# Designing a minibinder against YtxJ

The target is the bacillithiol system redox-active protein YtxJ from Hydrogenedentes bacterium.

Target sequence: MKALTSLPELDDCLIASAEKPVLIFKHSTACPISSQAYHEVAKYIQNASESDPKVYLVKVIEARPVSNQIADELALQHKSPQLILVKDRSVLWSSSHYGINEQAIREAVTGRRHSQS

Starting binder, 73 residues: MSLAERLTEKAFKKYEKKNPKRFKGKQPENTEKYVKWIEKQGLDLDDPDDADEIKDAFESMLENPFDFDELDQ

This is the structural model for those sequences.
Amino acid sequence: MKALTSLPELDDCLIASAEKPVLIFKHSTACPISSQAYHEVAKYIQNASESDPKVYLVKVIEARPVSNQIADELALQHKSPQLILVKDRSVLWSSSHYGINEQAIREAVTGRRHSQS
Amino acid sequence: MSLAERLTEKAFKKYEKKNPKRFKGKQPENTEKYVKWIEKQGLDLDDPDDADEIKDAFESMLENPFDFDELDQ
Repeated sequence: MKALTSLPELDDCLIASAEKPVLIFKHSTACPISSQAYHEVAKYIQNASESDPKVYLVKVIEARPVSNQIADELALQHKSPQLILVKDRSVLWSSSHYGINEQAIREAVTGRRHSQS
Repeated sequence: MSLAERLTEKAFKKYEKKNPKRFKGKQPENTEKYVKWIEKQGLDLDDPDDADEIKDAFESMLENPFDFDELDQ
């Protein structure tokens, strides 16, 4: 999981989202629920293929400017933990708190390829 | 009392009113468990930005079916 610690790194991540969706994971050490979500995201990564979206980590306390810019640029209310699927700088799907689990992530990243819903 | 502690106490009182079956009589116990846990995480309890994130985290624990006994482990 690559950490975004600067605004240029965030911009590079969002530019890359034009070619292939990316996942942005907002993580907080102040929240025990965020620790559980981190574990679930790690499970997704462990089973992900090269065709699956890459996950970028934002430590919301340590990288507050990056966290704030994500909310502003994507027009998405800040939550922690929060997992955001982004394509071409637009939110395709997001989830927070206990909604972040391996199955939900897998469904979000693969459901658009063969899903009618 | 630190800024974070004041904000979490205020948040708990608000949620206790919304869901007394879950939280009545739990105010000092649940808040104390979380504050004890958060002190180990290295945050500045008097920094306004850290305190806001701590308050938001505590509110998410109150809004979700979080078991505060997990903080004792």

Every structure and every effect on binding described here is computed, not measured.

## M1Q

The binder's first residue, Met1, lies in a loop and has no lasting contact with the target. Is the M1Q candidate predicted to be a stronger binder?

No, it is expected to bind about as well. Gln1 also stays clear of the target, which probably explains the indifference. The starting design remains the parent sequence, the best so far and the basis for the next candidate.

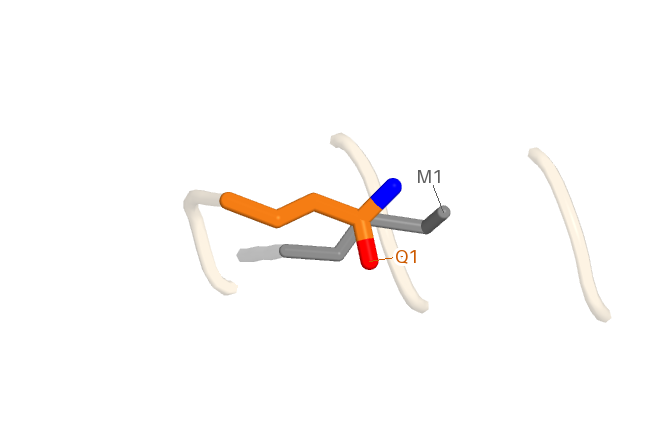
M1Q has no target residue near enough to draw; close-ups show the old side chain in gray, the new one in orange and target residues in blue. Dashes in these pictures mark polar contacts in a single prediction; some don't hold up in repeat predictions, and the text doesn't count them.

## W37F, D49E and N64Y

In the binder, Trp37 of helix 2 rests on target Ala30 and Pro32. Asp49 of helix 3 lies against target Arg64 and makes a backbone hydrogen bond to it, while the loop residue Asn64 touches target His97 and Tyr98. How do W37F, D49E and N64Y change predicted binding?

They boost it, and all three enter the parent sequence. Phe37 keeps only the Pro32 contact, Glu49 adds a salt bridge to Arg64, and Tyr64 meets the same partners as the asparagine. Binder Ser60 switches from packing against His97 to hydrogen bonding with it. Glutamate's longer reach and tyrosine's broad ring against two aromatic neighbours could both help, but no replacement can take the credit alone.

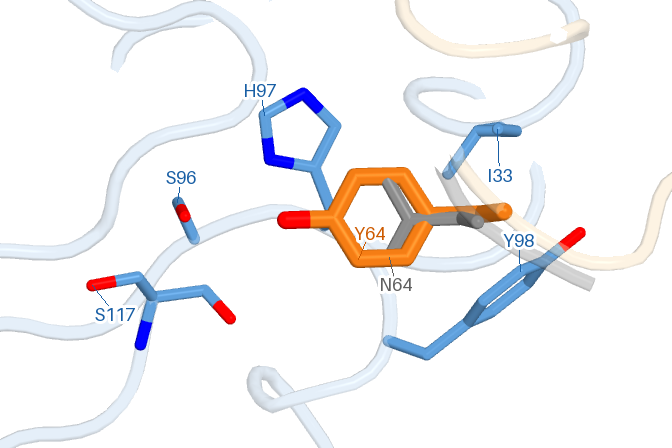
N64Y is shown with target Ile33, Ser96, His97, Tyr98 and Ser117.

## E49T and M61E

Both positions are in binder helix 3, where Glu49 pairs with target Arg64 and Met61 leans on target Pro32. Is the candidate with E49T and M61E a predicted improvement over the parent sequence?

No, it is a large step backward and is dropped. No reliable bound structure emerges. Threonine cannot form the salt bridge, and Glu61 would put a charge against a nonpolar proline ring, so either could be responsible.

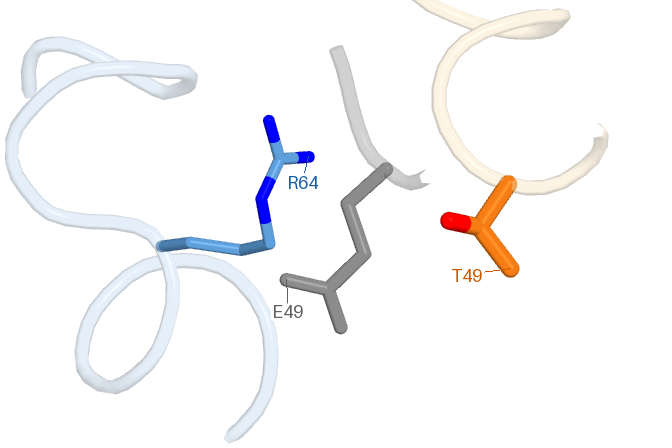
E49T is laid onto the earlier design's pose beside target Arg64.

## Y34G and F37W

On binder helix 2, Tyr34 hydrogen bonds to the backbone of target Ala30, and Phe37 covers target Pro32. What is the likely effect of Y34G with F37W?

Likely a large loss in binding, with the placement on the target left uncertain, so neither is kept. The starting design docks with Trp37, which makes Gly34 the stronger suspect. Glycine removes the hydrogen-bonding side chain and tends to loosen a helix.

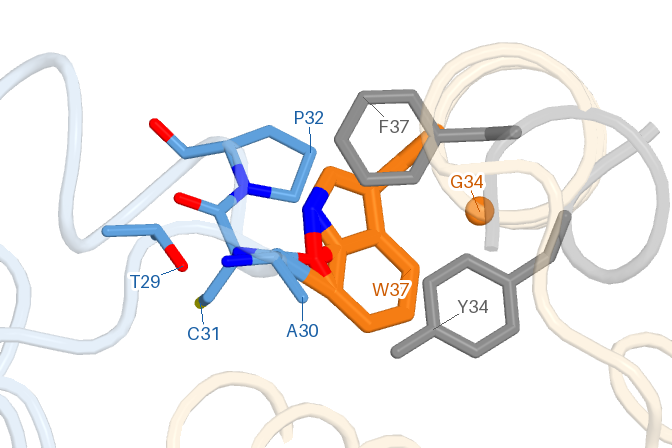
F37W and Y34G appear with target Thr29, Ala30, Cys31 and Pro32.

## I38R, E49M and P65A

Binder Ile38, in helix 2, only grazes target Ala30. Glu49 engages target Arg64, and the binder's loop residue Pro65 sits against target Tyr98. Do I38R, E49M and P65A make a stronger predicted binder?

No, a far weaker one, and the parent sequence stands. Without a trustworthy model of the complex, the causes remain guesses: arginine brings a bulky charge next to a small nonpolar residue, methionine gives up a salt bridge, and alanine makes the loop less rigid.

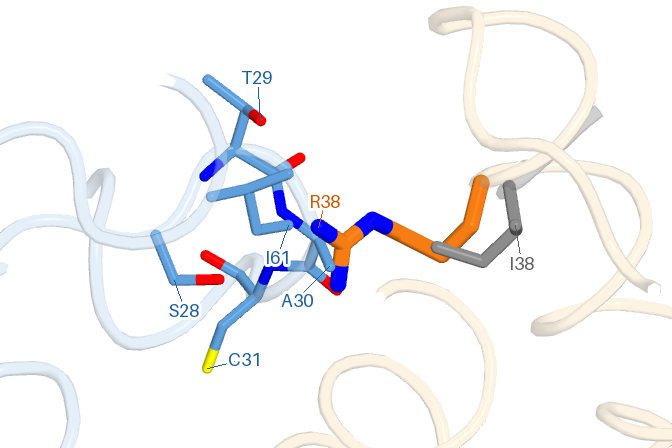
I38R is superimposed on the earlier design's pose with target Ser28, Thr29, Ala30, Cys31 and Ile61.

## A11V

Ala11 sits in binder helix 1 and makes no consistent contact with the target. What does A11V do to predicted binding?

It erodes it, and alanine stays. Val11 does not reach the target either, so contacts offer no explanation. Valine branches close to the backbone and suits helices less well than alanine, which may disturb the binder's own fold.

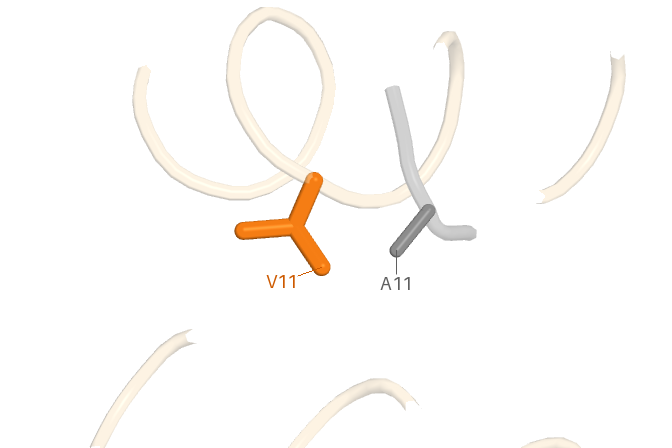
A11V is shown alone, with no target residue close enough to draw.

## E53Q

Glu53, in binder helix 3, packs against target Val60 and Ile61, forms a salt bridge with target Arg64 and hydrogen bonds to target His78. Does E53Q improve on the parent sequence in the prediction?

No, it is a major setback and is discarded. The candidate has no dependable docked position. Glutamine is nearly the same size as glutamate, but it is neutral and trades an accepting oxygen for a hydrogen-bond donor. This suggests that the pocket needs the carboxylate as well as the shape.

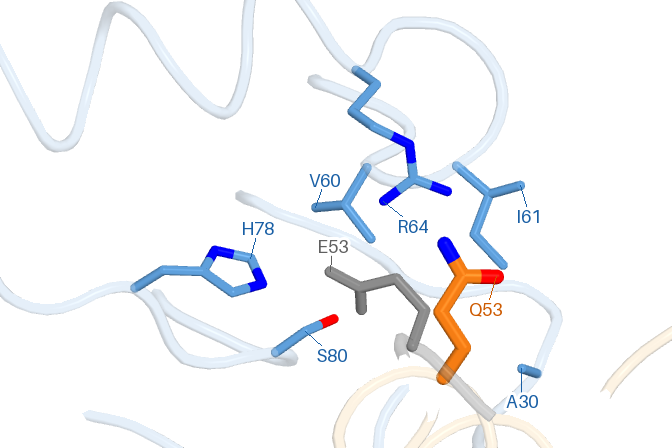
E53Q is laid onto the earlier design's pose among target Ala30, Val60, Ile61, Arg64, His78 and Ser80.

## Q41R

Gln41, in binder helix 2, just brushes target Thr29. What effect should be expected from Q41R?

Likely a steep loss in binding, so glutamine is retained. No convincing complex is predicted, and so faint an original contact does little to explain that. A longer, positively charged side chain may fit poorly beside this target loop.

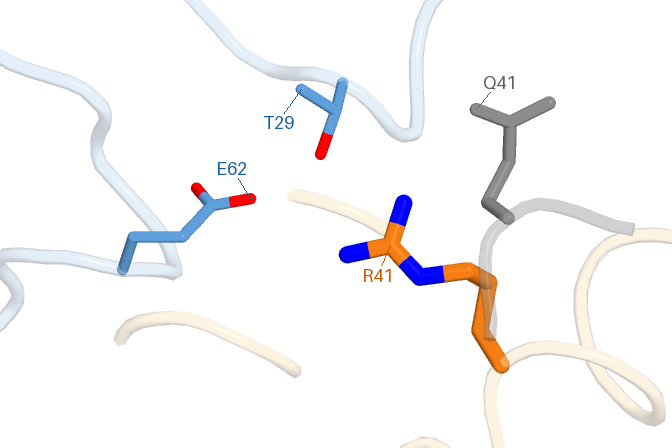
Q41R is placed on the earlier design's pose near target Thr29 and Glu62.

## T8L and I38L

Thr8, in binder helix 1, has no regular target partner, while Ile38 in helix 2 is marginally in contact with target Ala30. Is the candidate with T8L and I38L expected to bind more strongly?

Yes, much more strongly, and both replacements join the parent sequence. Leu38 now packs against Ala30, and binder Gln41 gains a hydrogen bond to the backbone of target Thr29, although binder Pro65 loses touch with target Tyr98. Leucine branches farther out than isoleucine, which may seat helix 2 more snugly on the target loop. Leu8 stays away from the target but could steady helix 1, so their shares of the gain are unknown.

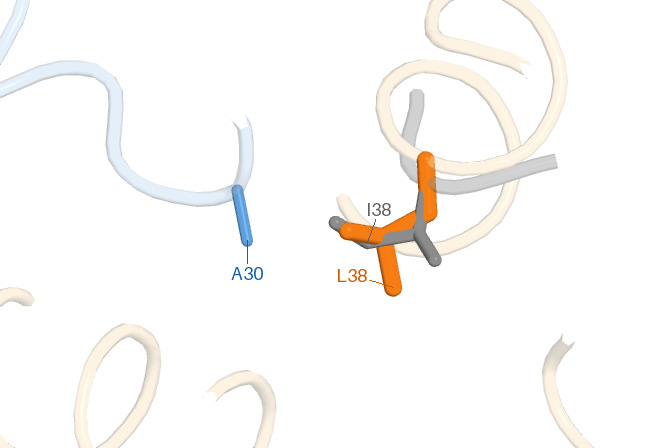
I38L is shown beside target Ala30.

## P28K

Pro28 belongs to binder helix 2 and forms no persistent contact with the target. How does P28K alter predicted binding?

It strengthens it, and Lys28 is carried forward. The lysine finds no target partner, so contacts do not account for the gain. One possibility is that removing proline lets the helix bearing Tyr34, Phe37 and Leu38 settle into a better shape.

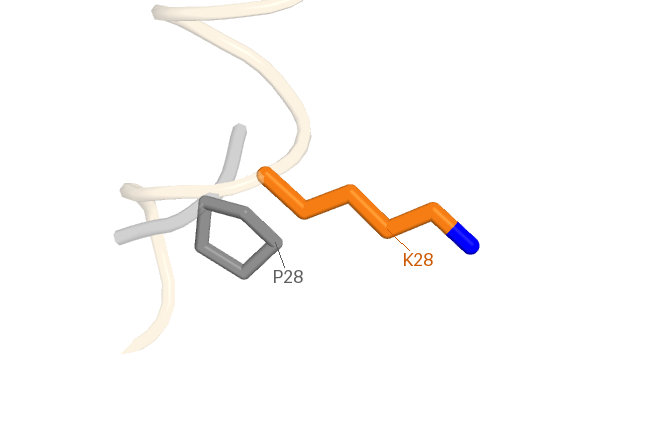
P28K appears with no target residue within drawing distance.

## E53D and S60T

In binder helix 3, Glu53 now lies on target Val60 and Ile61 and hydrogen bonds to target His78 and Ser80. Binder Ser60 hydrogen bonds to target His97. Are E53D and S60T together a predicted improvement?

No, they are a long step backward, and both are rejected. Asp53 keeps the Ile61 contact and forms a salt bridge with target Arg64, but it loses Val60 and both hydrogen bonds. Thr60 merely rests against His97, which hydrogen bonds to binder Tyr64 instead. Taken with E53Q, this suggests that position 53 needs both glutamate's charge and its length, though Thr60 may share the blame.

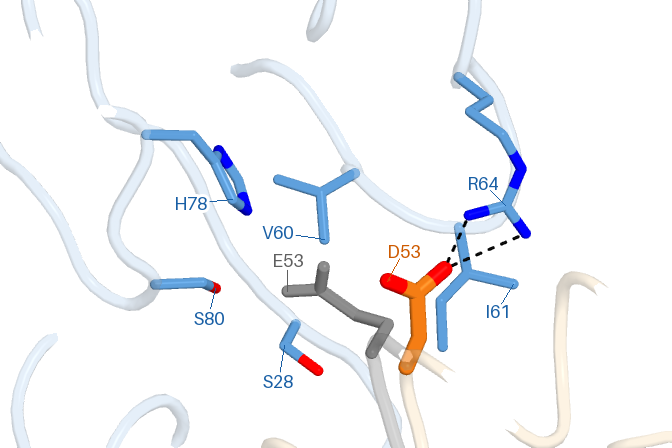
E53D is shown with target Ser28, Val60, Ile61, Arg64, His78 and Ser80.

## E49D

In the current parent sequence, binder Glu49 meets target Arg64 only through a backbone hydrogen bond. What is the likely effect of E49D?

Likely no real change, and Glu49 stays. Asp49 preserves both the hydrogen bond and the negative charge, which is probably why the shorter side chain is tolerated.

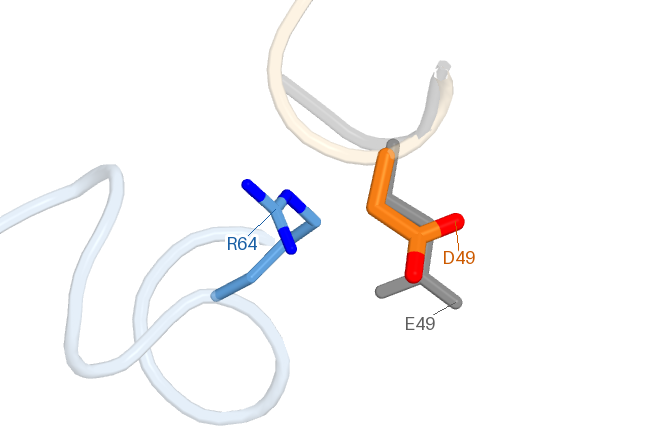
E49D appears next to target Arg64.

## F37K and E49D

Binder Phe37 now spans target Ala30 and Pro32, and Glu49 has its backbone bond to target Arg64. Does combining F37K with E49D give a stronger predicted binder?

No, a much weaker one with no well-defined binding position, and it is set aside. E49D alone makes little difference to this same parent sequence, so Lys37 is the probable cause. It exchanges a flat, nonpolar cover for a flexible chain whose charge neither alanine nor proline can balance.

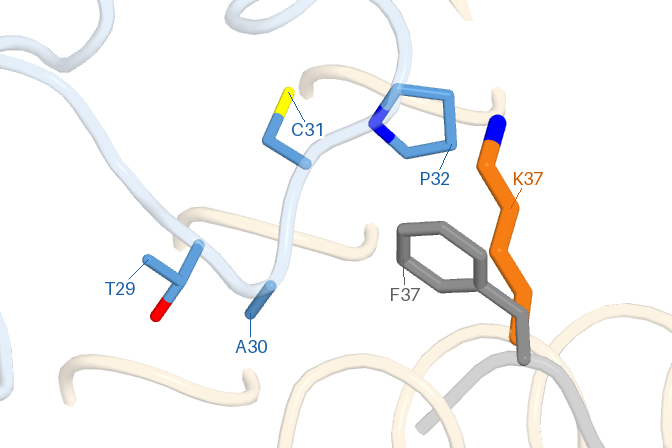
F37K is laid onto the earlier design's pose over target Thr29, Ala30, Cys31 and Pro32.

## D56M

Asp56, in binder helix 3, has no sustained contact with the target. How does D56M affect predicted binding?

It leaves it essentially as is, and the parent sequence keeps Asp56. Met56 does reach target His78, but an added contact need not bring a gain. This one may be too peripheral to matter.

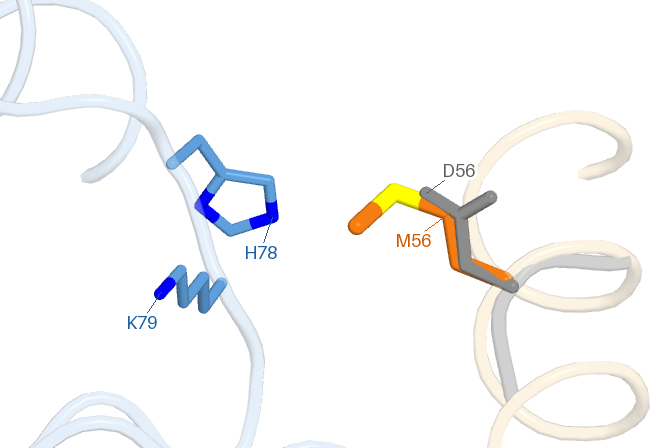
D56M is shown with target His78 and Lys79.

## L38R, A57L and S60K

Binder Leu38 packs against target Ala30. In binder helix 3, Ala57 nestles against target Ala30 and Cys31, and Ser60 hydrogen bonds to target His97. Is the candidate with L38R, A57L and S60K predicted to beat the parent sequence?

No, it falls far behind, cannot be placed reliably on the target and is not kept. Leucine may be too large for the space at 57, and lysine too long to reproduce serine's bond. Arginine at 38 again accompanies a large loss, though it is never tested alone.

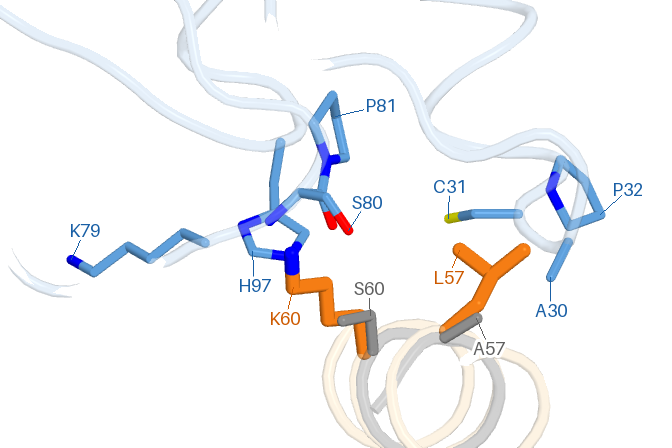
A57L and S60K are superimposed on the earlier design's pose with target Ala30, Cys31, Pro32, Lys79, Ser80, Pro81 and His97.

## Y34I and F66V

Binder Tyr34 hydrogen bonds to the backbone of target Ala30, and the binder's loop residue Phe66 lies against target Pro32. What are Y34I and F66V likely to do?

They likely cause a heavy loss in binding, leaving no credible docked structure, and both are dropped. Isoleucine lacks tyrosine's hydroxyl, and valine offers the proline much less surface than a ring does. Both candidates that remove Tyr34 fare badly, but each carries a second replacement.

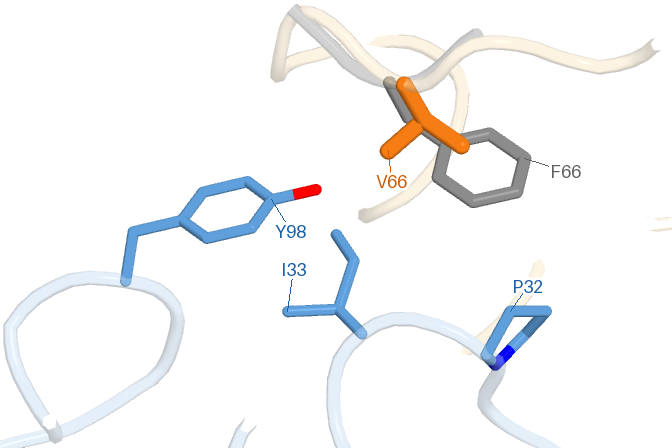
F66V is laid onto the earlier design's pose near target Pro32, Ile33 and Tyr98.

## The resulting design

The best design carries T8L, P28K, W37F, I38L, D49E and N64Y. It is predicted to bind far better than the starting binder, and its interface is modelled with confidence.

Final sequence: MSLAERLLEKAFKKYEKKNPKRFKGKQKENTEKYVKFLEKQGLDLDDPEDADEIKDAFESMLEYPFDFDELDQ

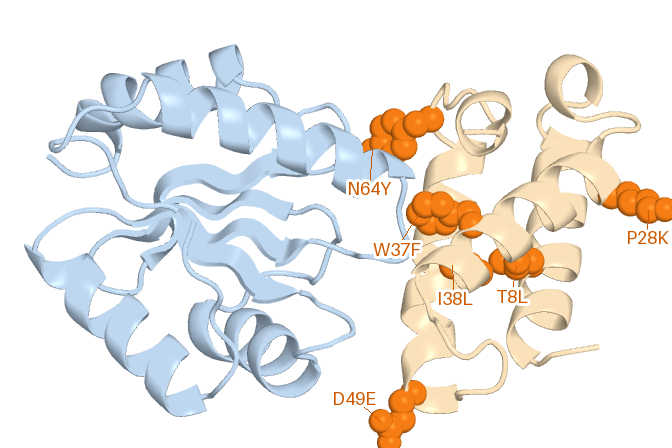
The whole final complex shows the target in pale blue, the binder in pale orange and the side chains that differ from the start as orange spheres.

## What YtxJ wants from a binder

The predictions favor a close, largely nonpolar fit around the target's stretch from Thr29 to Pro32. Binder Phe37, Leu38, Leu43 and the small Ala57 surround Ala30, while Phe37, Met61, Phe66 and Leu71 cover Pro32. Tyr34 and Gln41 add hydrogen bonds to the target's backbone. Leu43 and Leu71 are never varied, so their role rests on modelled contacts alone.

Beside this patch, the predictions favor acidic residues. The clearest need is glutamate at binder position 53, long enough to lie across target Val60 and Ile61 and reach His78 and Ser80. Binder Asp50 forms a salt bridge with target Arg64, and either acid serves at 49. Near target His97 and Tyr98, the best design uses a small hydrogen-bonding serine at 60 and an aromatic tyrosine at 64, which also touches target Ile33. Neither is tested in isolation.

Away from the interface, the predictions favor alanine over valine at binder position 11 and lysine over proline at 28, perhaps for the sake of the helices. They argue against changing Glu53, placing lysine at 37 or placing arginine at 41. More tentatively, since these changes come only in combinations, they warn against removing the rings at 34 and 66, enlarging Ala57, or putting a charge at 38 or 61, where the binder meets the target's nonpolar Ala30 and Pro32.